Scientist: A tryptophan on the target, an SseB protein N-terminal domain-containing protein from Oscillospiraceae, lies where helix and strands of a 74-residue minibinder meet.

The target is: MTLKEAKHNYLTSPNDETYRDFCAALQNSKMFMLAEWNLTKSEEQQFKDFEPDDVIHIDTKMLPVAFEFDENRWIIPVFSDRSSITDRYSKKYTVLECNSRTVLVTYNAYKKVTGKEIRILLDMNSEPLDFDDEELLYSK

The starting binder is: SKPKTYEDAFEESAEKILEAREAEYGEESEKVLAKLRRNTPRLSDDSLQPTGEVDEFGRAIFNLKVPERLPPPQ

Predicted complex (target, then binder):
Amino acid sequence: MTLKEAKHNYLTSPNDETYRDFCAALQNSKMFMLAEWNLTKSEEQQFKDFEPDDVIHIDTKMLPVAFEFDENRWIIPVFSDRSSITDRYSKKYTVLECNSRTVLVTYNAYKKVTGKEIRILLDMNSEPLDFDDEELLYSK
Amino acid sequence: SKPKTYEDAFEESAEKILEAREAEYGEESEKVLAKLRRNTPRLSDDSLQPTGEVDEFGRAIFNLKVPERLPPPQ
């Protein structure tokens, strides 16, 4: 069962079984985040010499996208597959392929630095479902 | 007036960031960033490390360790 299918099932028939299937799908599926590169001038020079198919071997700073929804909440958009990301966003941001552990690290970092409620929003543009670390840590 | 959607809030935040960074981003910087956007880095559990710092918009700054070999261009 794909993450998108598990999300759909939970949204249309919310119960303990569909919730469990959704959490399991989160923990066993790849997901996609948006990010910006935060390059220094020196790092820009290093990247100018790379060809599109070169292996990237430098450490750098990155800003996984999150946004303030209101005074009390920040949102981290996450996507179930590459096709769920509209072209507008995939053209303006770097797309990161990741797993639920990376999403959890991102969630915890934002919770620590903002001191606010953090929601992870799956598929913002198509059947959106928000959740938090409880789903990422679910073990039943 | 109607309630703000998630998309509205995201686009509002994105516009503020773009306006603030437009002066820092030259044509050469955009070419480098466009090249990087064509790749989809696959992250391992250790790839993103929080720095504890934030940018001027309150977004968390992470160190990205270079991921394992990226696939060929899309």

Colleague: Structures and mutation effects alike are computed here, not measured. Mutated residues are the binder's, and their contact partners are the target's. Each step is compared with the incumbent, the best design so far.

Scientist: Take leucine in place of Asp55, which rests on Leu63, and tyrosine in place of Gln74, which grazes Arg82. Do these loop mutations improve or worsen binding?

Colleague: They greatly worsen predicted binding. No reliable pose emerges, so contacts cannot explain why.

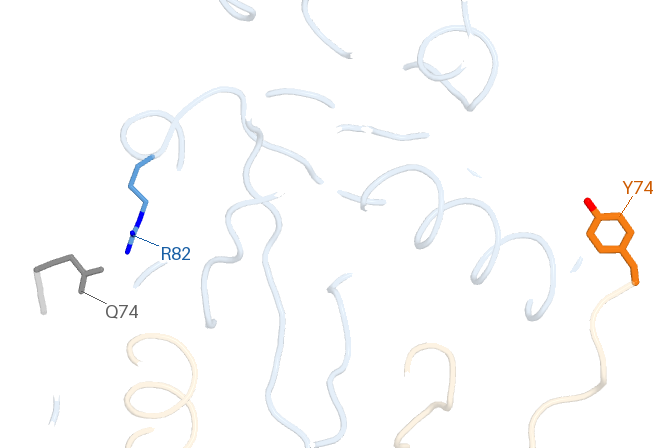
Tyrosine (orange) in place of Gln74 (gray), overlaid on the earlier pose near target Arg82 (blue). These views use one predicted model apiece and draw its polar contacts as dashes; the text follows the consensus of the predictions, so the two can differ.

Scientist: Loop residue Ala60 touches Tyr110 and makes a backbone hydrogen bond to it. Is proline in its place an upgrade or a downgrade?

Colleague: A predicted upgrade, and the new incumbent. Pro60 loses that bond but contacts Ala109, Tyr110 and Val113. Its ring probably suits this nonpolar helical patch and steadies the loop.

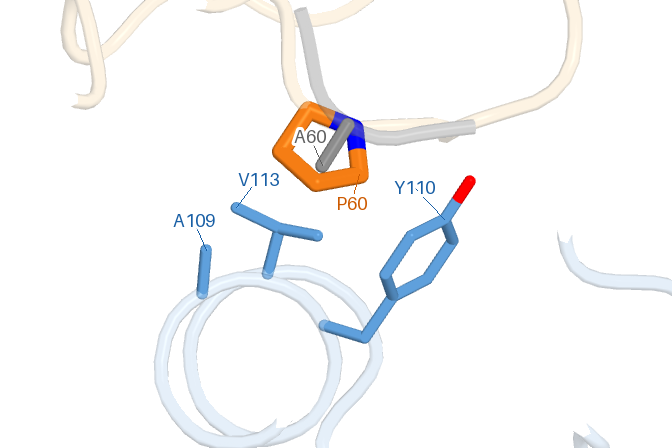
Proline in place of Ala60, with target Ala109, Tyr110 and Val113.

Scientist: Next is tyrosine in place of helical Ala9, against Phe67 and Phe69, with proline in place of loop Asn39, which touches Phe50 and hydrogen-bonds to the Pro52 and Asp54 backbones. Is the target held more firmly?

Colleague: No, far less firmly, as modelled. Tyr9 keeps both partners, while Pro39 only brushes Thr94. Proline may distort the loop, or tyrosine may crowd its site.

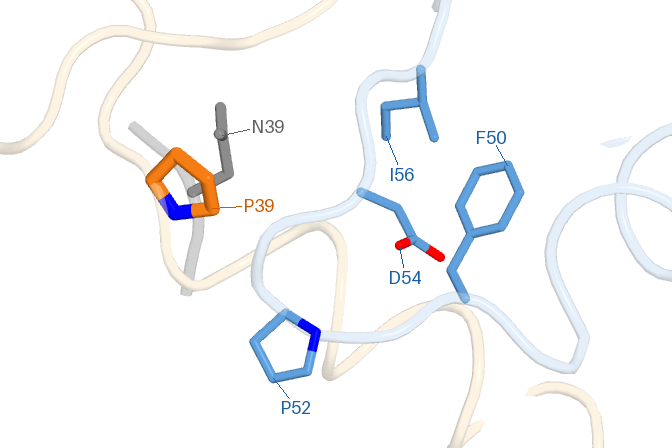
Proline in place of Asn39, with target Phe50, Pro52 and Asp54.

Scientist: Loop Tyr25 touches Glu44, and strand Val66 contacts His57, Ile58 and Asp59. What do glutamate in place of Tyr25 and leucine in place of Val66 do to the complex?

Colleague: They sharply weaken it in the prediction, leaving no trustworthy pose. Repulsion between binder Glu25 and target Glu44 is one possibility.

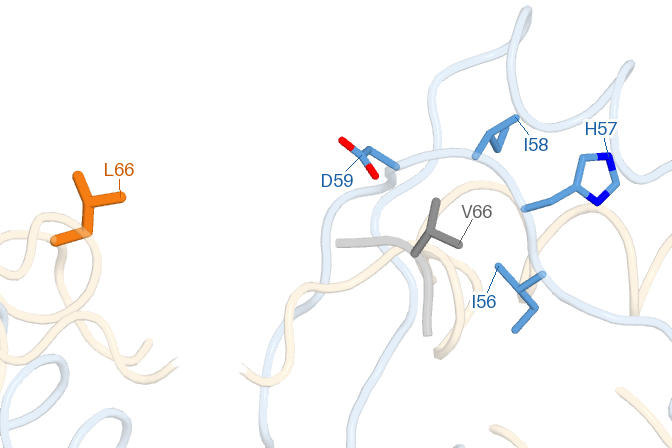
Leucine in place of Val66, overlaid on the earlier pose near target His57, Ile58 and Asp59.

Scientist: Helical Phe10 nestles among Leu34, Val65, Phe67, Tyr89, Tyr93 and Met124. Gain, loss or no change from threonine in its place, with arginine in place of Pro60 on the Tyr110 patch?

Colleague: A large predicted loss, with the binder's placement uncertain. Both mutations put polar groups against largely nonpolar surfaces, so either could be responsible.

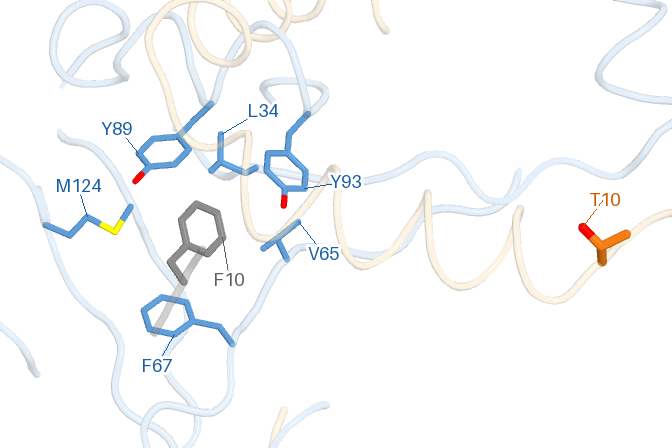
Threonine in place of Phe10, overlaid on the earlier pose among target Leu34, Phe67, Tyr89 and Tyr93.

Scientist: Could affinity rise with methionine in place of helical Leu18, which skims Lys92 and Tyr93, and alanine in place of Val66, along His57 to Asp59?

Colleague: No, predicted binding stays about level, and the incumbent stands. Met18 grazes Lys92, while Ala66 retains His57, Ile58 and a backbone bond to Asp59. Valine's branches seem dispensable.

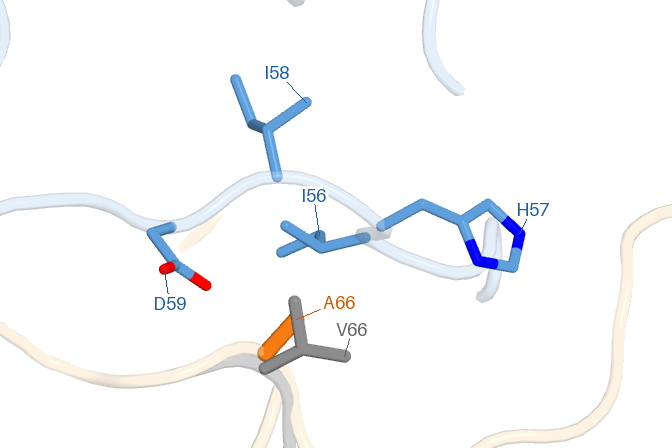
Alanine in place of Val66, with target His57, Ile58 and Asp59.

Scientist: Loop Arg59 forms a salt bridge with Glu36 and lies against Leu63, Trp74 and Tyr110. Does methionine in its place, with isoleucine in place of strand Leu48, lightly touching Thr102 and its surroundings, improve or worsen binding?

Colleague: It worsens computed binding greatly, and no dependable pose remains. Methionine cannot form the salt bridge, which may matter, though isoleucine could contribute.

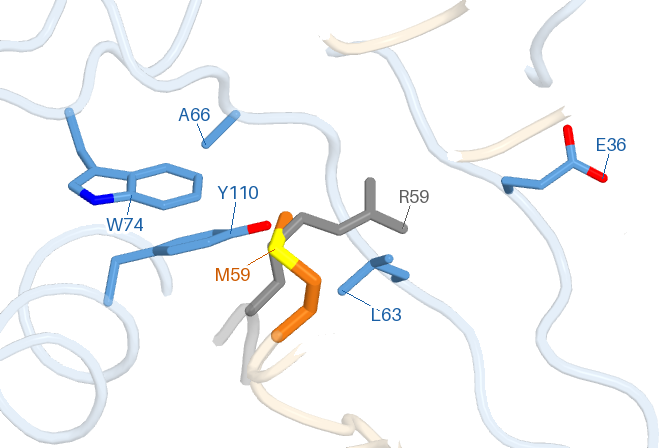
Methionine in place of Arg59, with target Glu36, Trp74 and Tyr110.

Scientist: Is leucine in place of Tyr25, beside Glu44, with proline in place of Asn39, beside Phe50, an upgrade or a downgrade?

Colleague: A predicted downgrade. Leu25 hardly reaches Glu44, Pro39 loses asparagine's contacts, and binder Pro41 leaves the target's tryptophan, Trp37. That last loss occurs in both Pro39 variants, suggesting proline misdirects the chain.

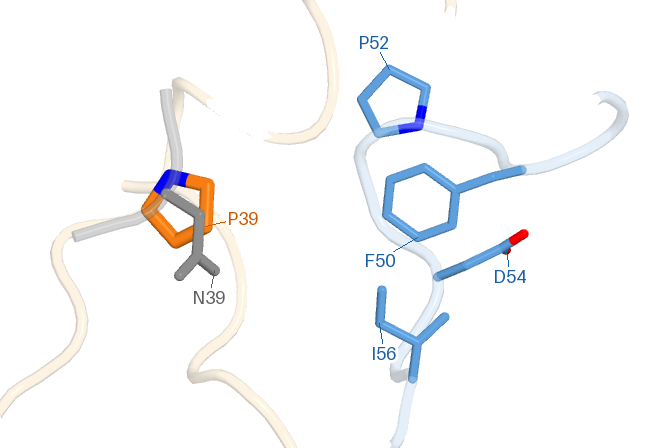
Proline in place of Asn39, with target Phe50, Pro52 and Ile56.

Scientist: Does leucine in place of Phe10, in its aromatic pocket, with tryptophan in place of strand Arg42, salt-bridged to Glu97, hold the target more firmly?

Colleague: No, far less firmly in the prediction. The pose changes, with Leu10 on Ile75 and Trp42 on Val105. An underfilled pocket or the bulky tryptophan might drive the shift.

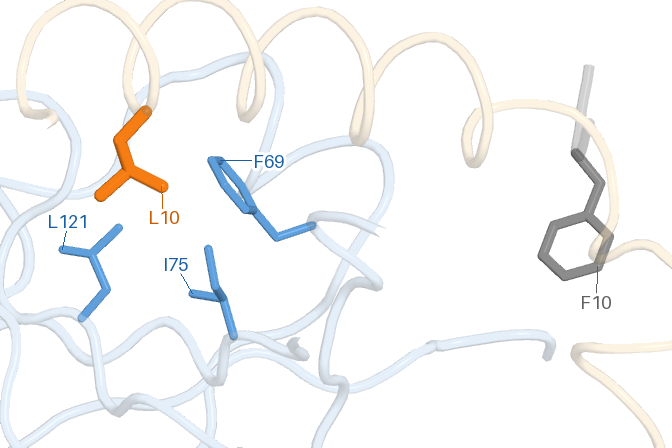
Leucine in place of Phe10, with the old binder overlaid on the new pose near target Phe69, Ile75 and Leu121.

Scientist: What happens to the complex with serine in place of Arg59, Glu36's partner, and methionine in place of strand Leu70, currently without a lasting contact?

Colleague: It is predicted to weaken severely, with no settled pose. Arginine's charge and reach again look important, although neither of its replacements comes alone.

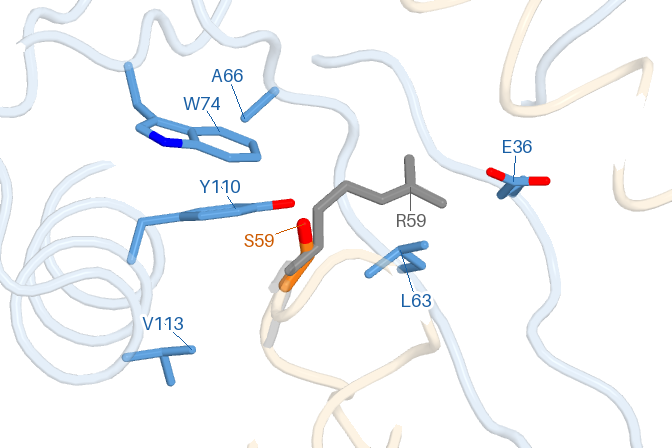
Serine in place of Arg59, with target Glu36, Leu63 and Trp74.

Scientist: Gain, loss or no change from leucine in place of Asn39, bonded to Pro52 and Asp54, and alanine in place of Val66, along His57 to Asp59?

Colleague: A predicted gain, and both join the incumbent. Leu39 trades those bonds for contact with Trp37, while Ala66 pairs backbones with Ile58. Since Ala66 looks neutral alongside Met18, leucine covering the indole ring is the likelier cause.

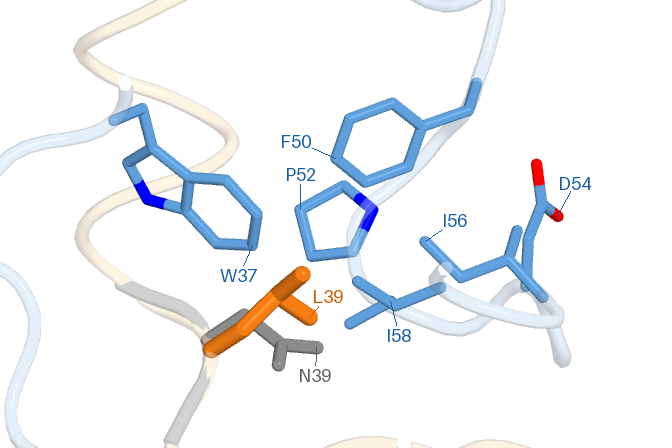
Leucine in place of Asn39, with target Trp37, Phe50 and Ile56.

Scientist: Could aspartate in place of strand Thr40, on Val95, and alanine in place of Pro60, on the Tyr110 patch, boost affinity?

Colleague: No, expected affinity falls. Asp40 has no stable partner, and Ala60 regains its Tyr110 bond but loses Ala109 and Val113. Undoing proline's benefit probably explains at least part.

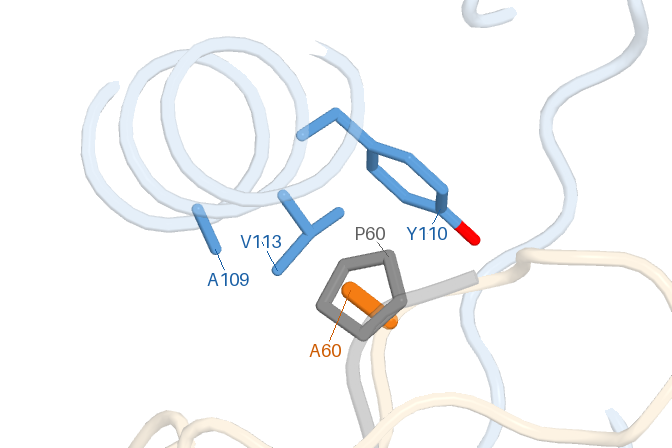
Alanine in place of Pro60, with target Ala109, Tyr110 and Val113.

Scientist: In the strands, Pro41 contacts Trp37, Thr94 and Leu96 and pairs with Glu97, while Pro67 brushes Ile56 and His57. Do isoleucine in place of Pro41 and glutamate in place of Pro67 improve or worsen binding?

Colleague: They improve predicted binding, and both carry forward. Ile41 keeps those contacts and adds a backbone bond to Val95, while Glu67 hydrogen-bonds to His57. Proline lacks the amide hydrogen used in strand pairing, so replacing it plausibly helps, though the credit cannot be divided.

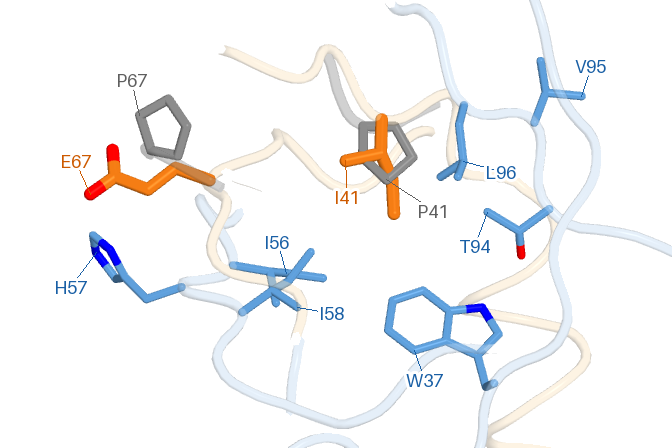
Isoleucine in place of Pro41 and glutamate in place of Pro67, with target Trp37, His57 and Val95.

Scientist: Helical Tyr6 lies against Phe69, Ile75, Leu121 and Pro128. Is histidine in its place, with glycine in place of Arg42, on Glu97, an upgrade or a downgrade?

Colleague: A modelled downgrade. His6 loses Pro128, and Gly42 scarcely meets Glu97. Reduced packing or a floppier strand could explain it.

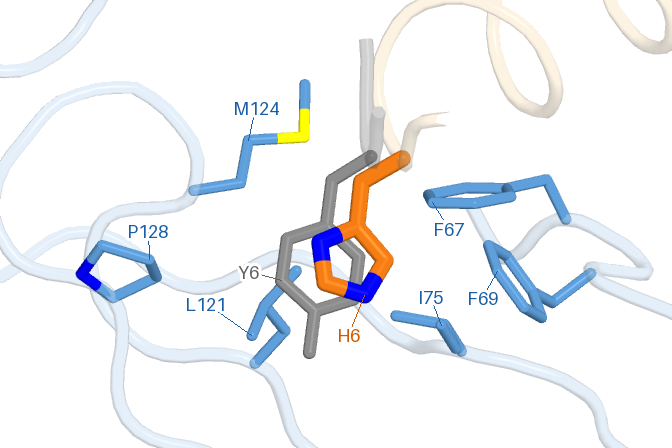
Histidine in place of Tyr6, with target Phe69, Ile75, Leu121 and Pro128.

Scientist: Is the target held more firmly with glutamine in place of Leu39, on Trp37, and arginine in place of strand Glu68, which pairs backbones with Ile56?

Colleague: No, far less firmly, as computed. Gln39 leaves Trp37 and bonds to Val95's backbone, while Arg68 keeps its pairing and touches Ile58. Lost nonpolar cover on Trp37 may be costly, as may the charge reversal.

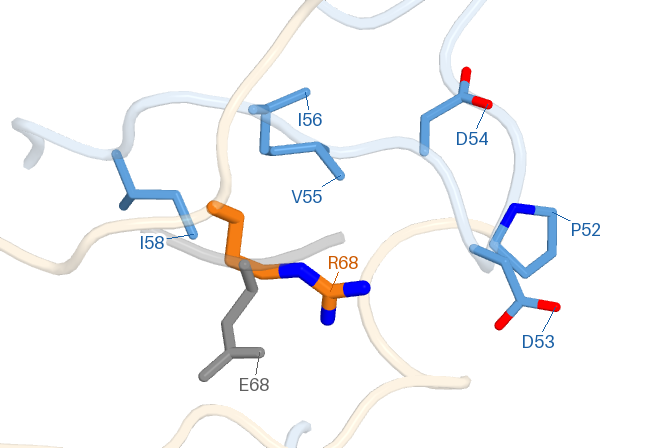
Arginine in place of Glu68, with target Ile56 and Ile58.

Scientist: Helical Arg37 touches Lys92 and Tyr93, and strand Arg69 touches Asp53, each also hydrogen-bonding to target backbone. What do alanine in place of Arg37 and glutamate in place of Arg69 do to the complex?

Colleague: They are predicted to weaken it. Packing persists, but both bonds vanish and Glu69 sits near the negative Asp53. Lost bonds and repulsion may each contribute.

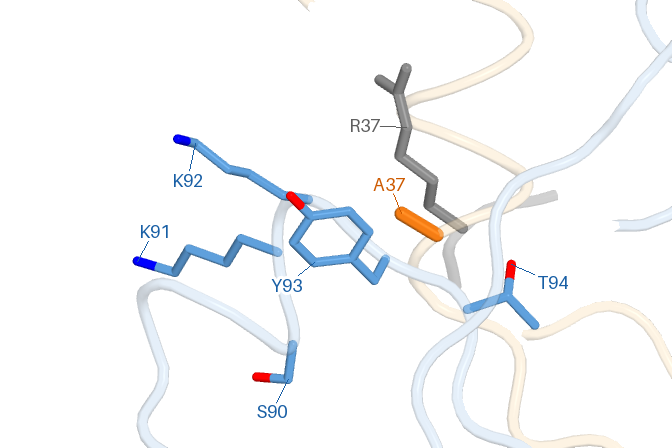
Alanine in place of Arg37, with target Lys92 and Tyr93.

Scientist: Which design comes out best?

Colleague: The one carrying Leu39, Ile41, Pro60, Ala66 and Glu67, predicted to bind far better than the start.

Its sequence is: SKPKTYEDAFEESAEKILEAREAEYGEESEKVLAKLRRLTIRLSDDSLQPTGEVDEFGRPIFNLKAEERLPPPQ

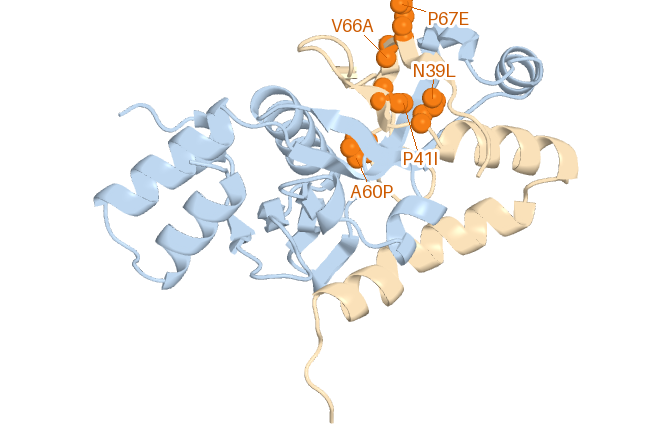
The final complex, with the target pale blue, the binder pale orange and the changed side chains as orange spheres.

Scientist: So what does this target want?

Colleague: The predictions favor nonpolar binder residues at 39 and 41 against target Trp37, proline at 60 on the Tyr110 patch, and strands free to pair backbones. Alanine suffices at 66, and glutamate at 67 can bond to target His57. They also favor keeping binder Tyr6 and Phe10 in their hydrophobic sites, and arginines at 37, 42, 69 and especially 59. They disfavor proline or glutamine at 39, smaller side chains at 10, and acids facing acids. Only Pro60 is assessed alone, so the rest is inferred from paired mutations.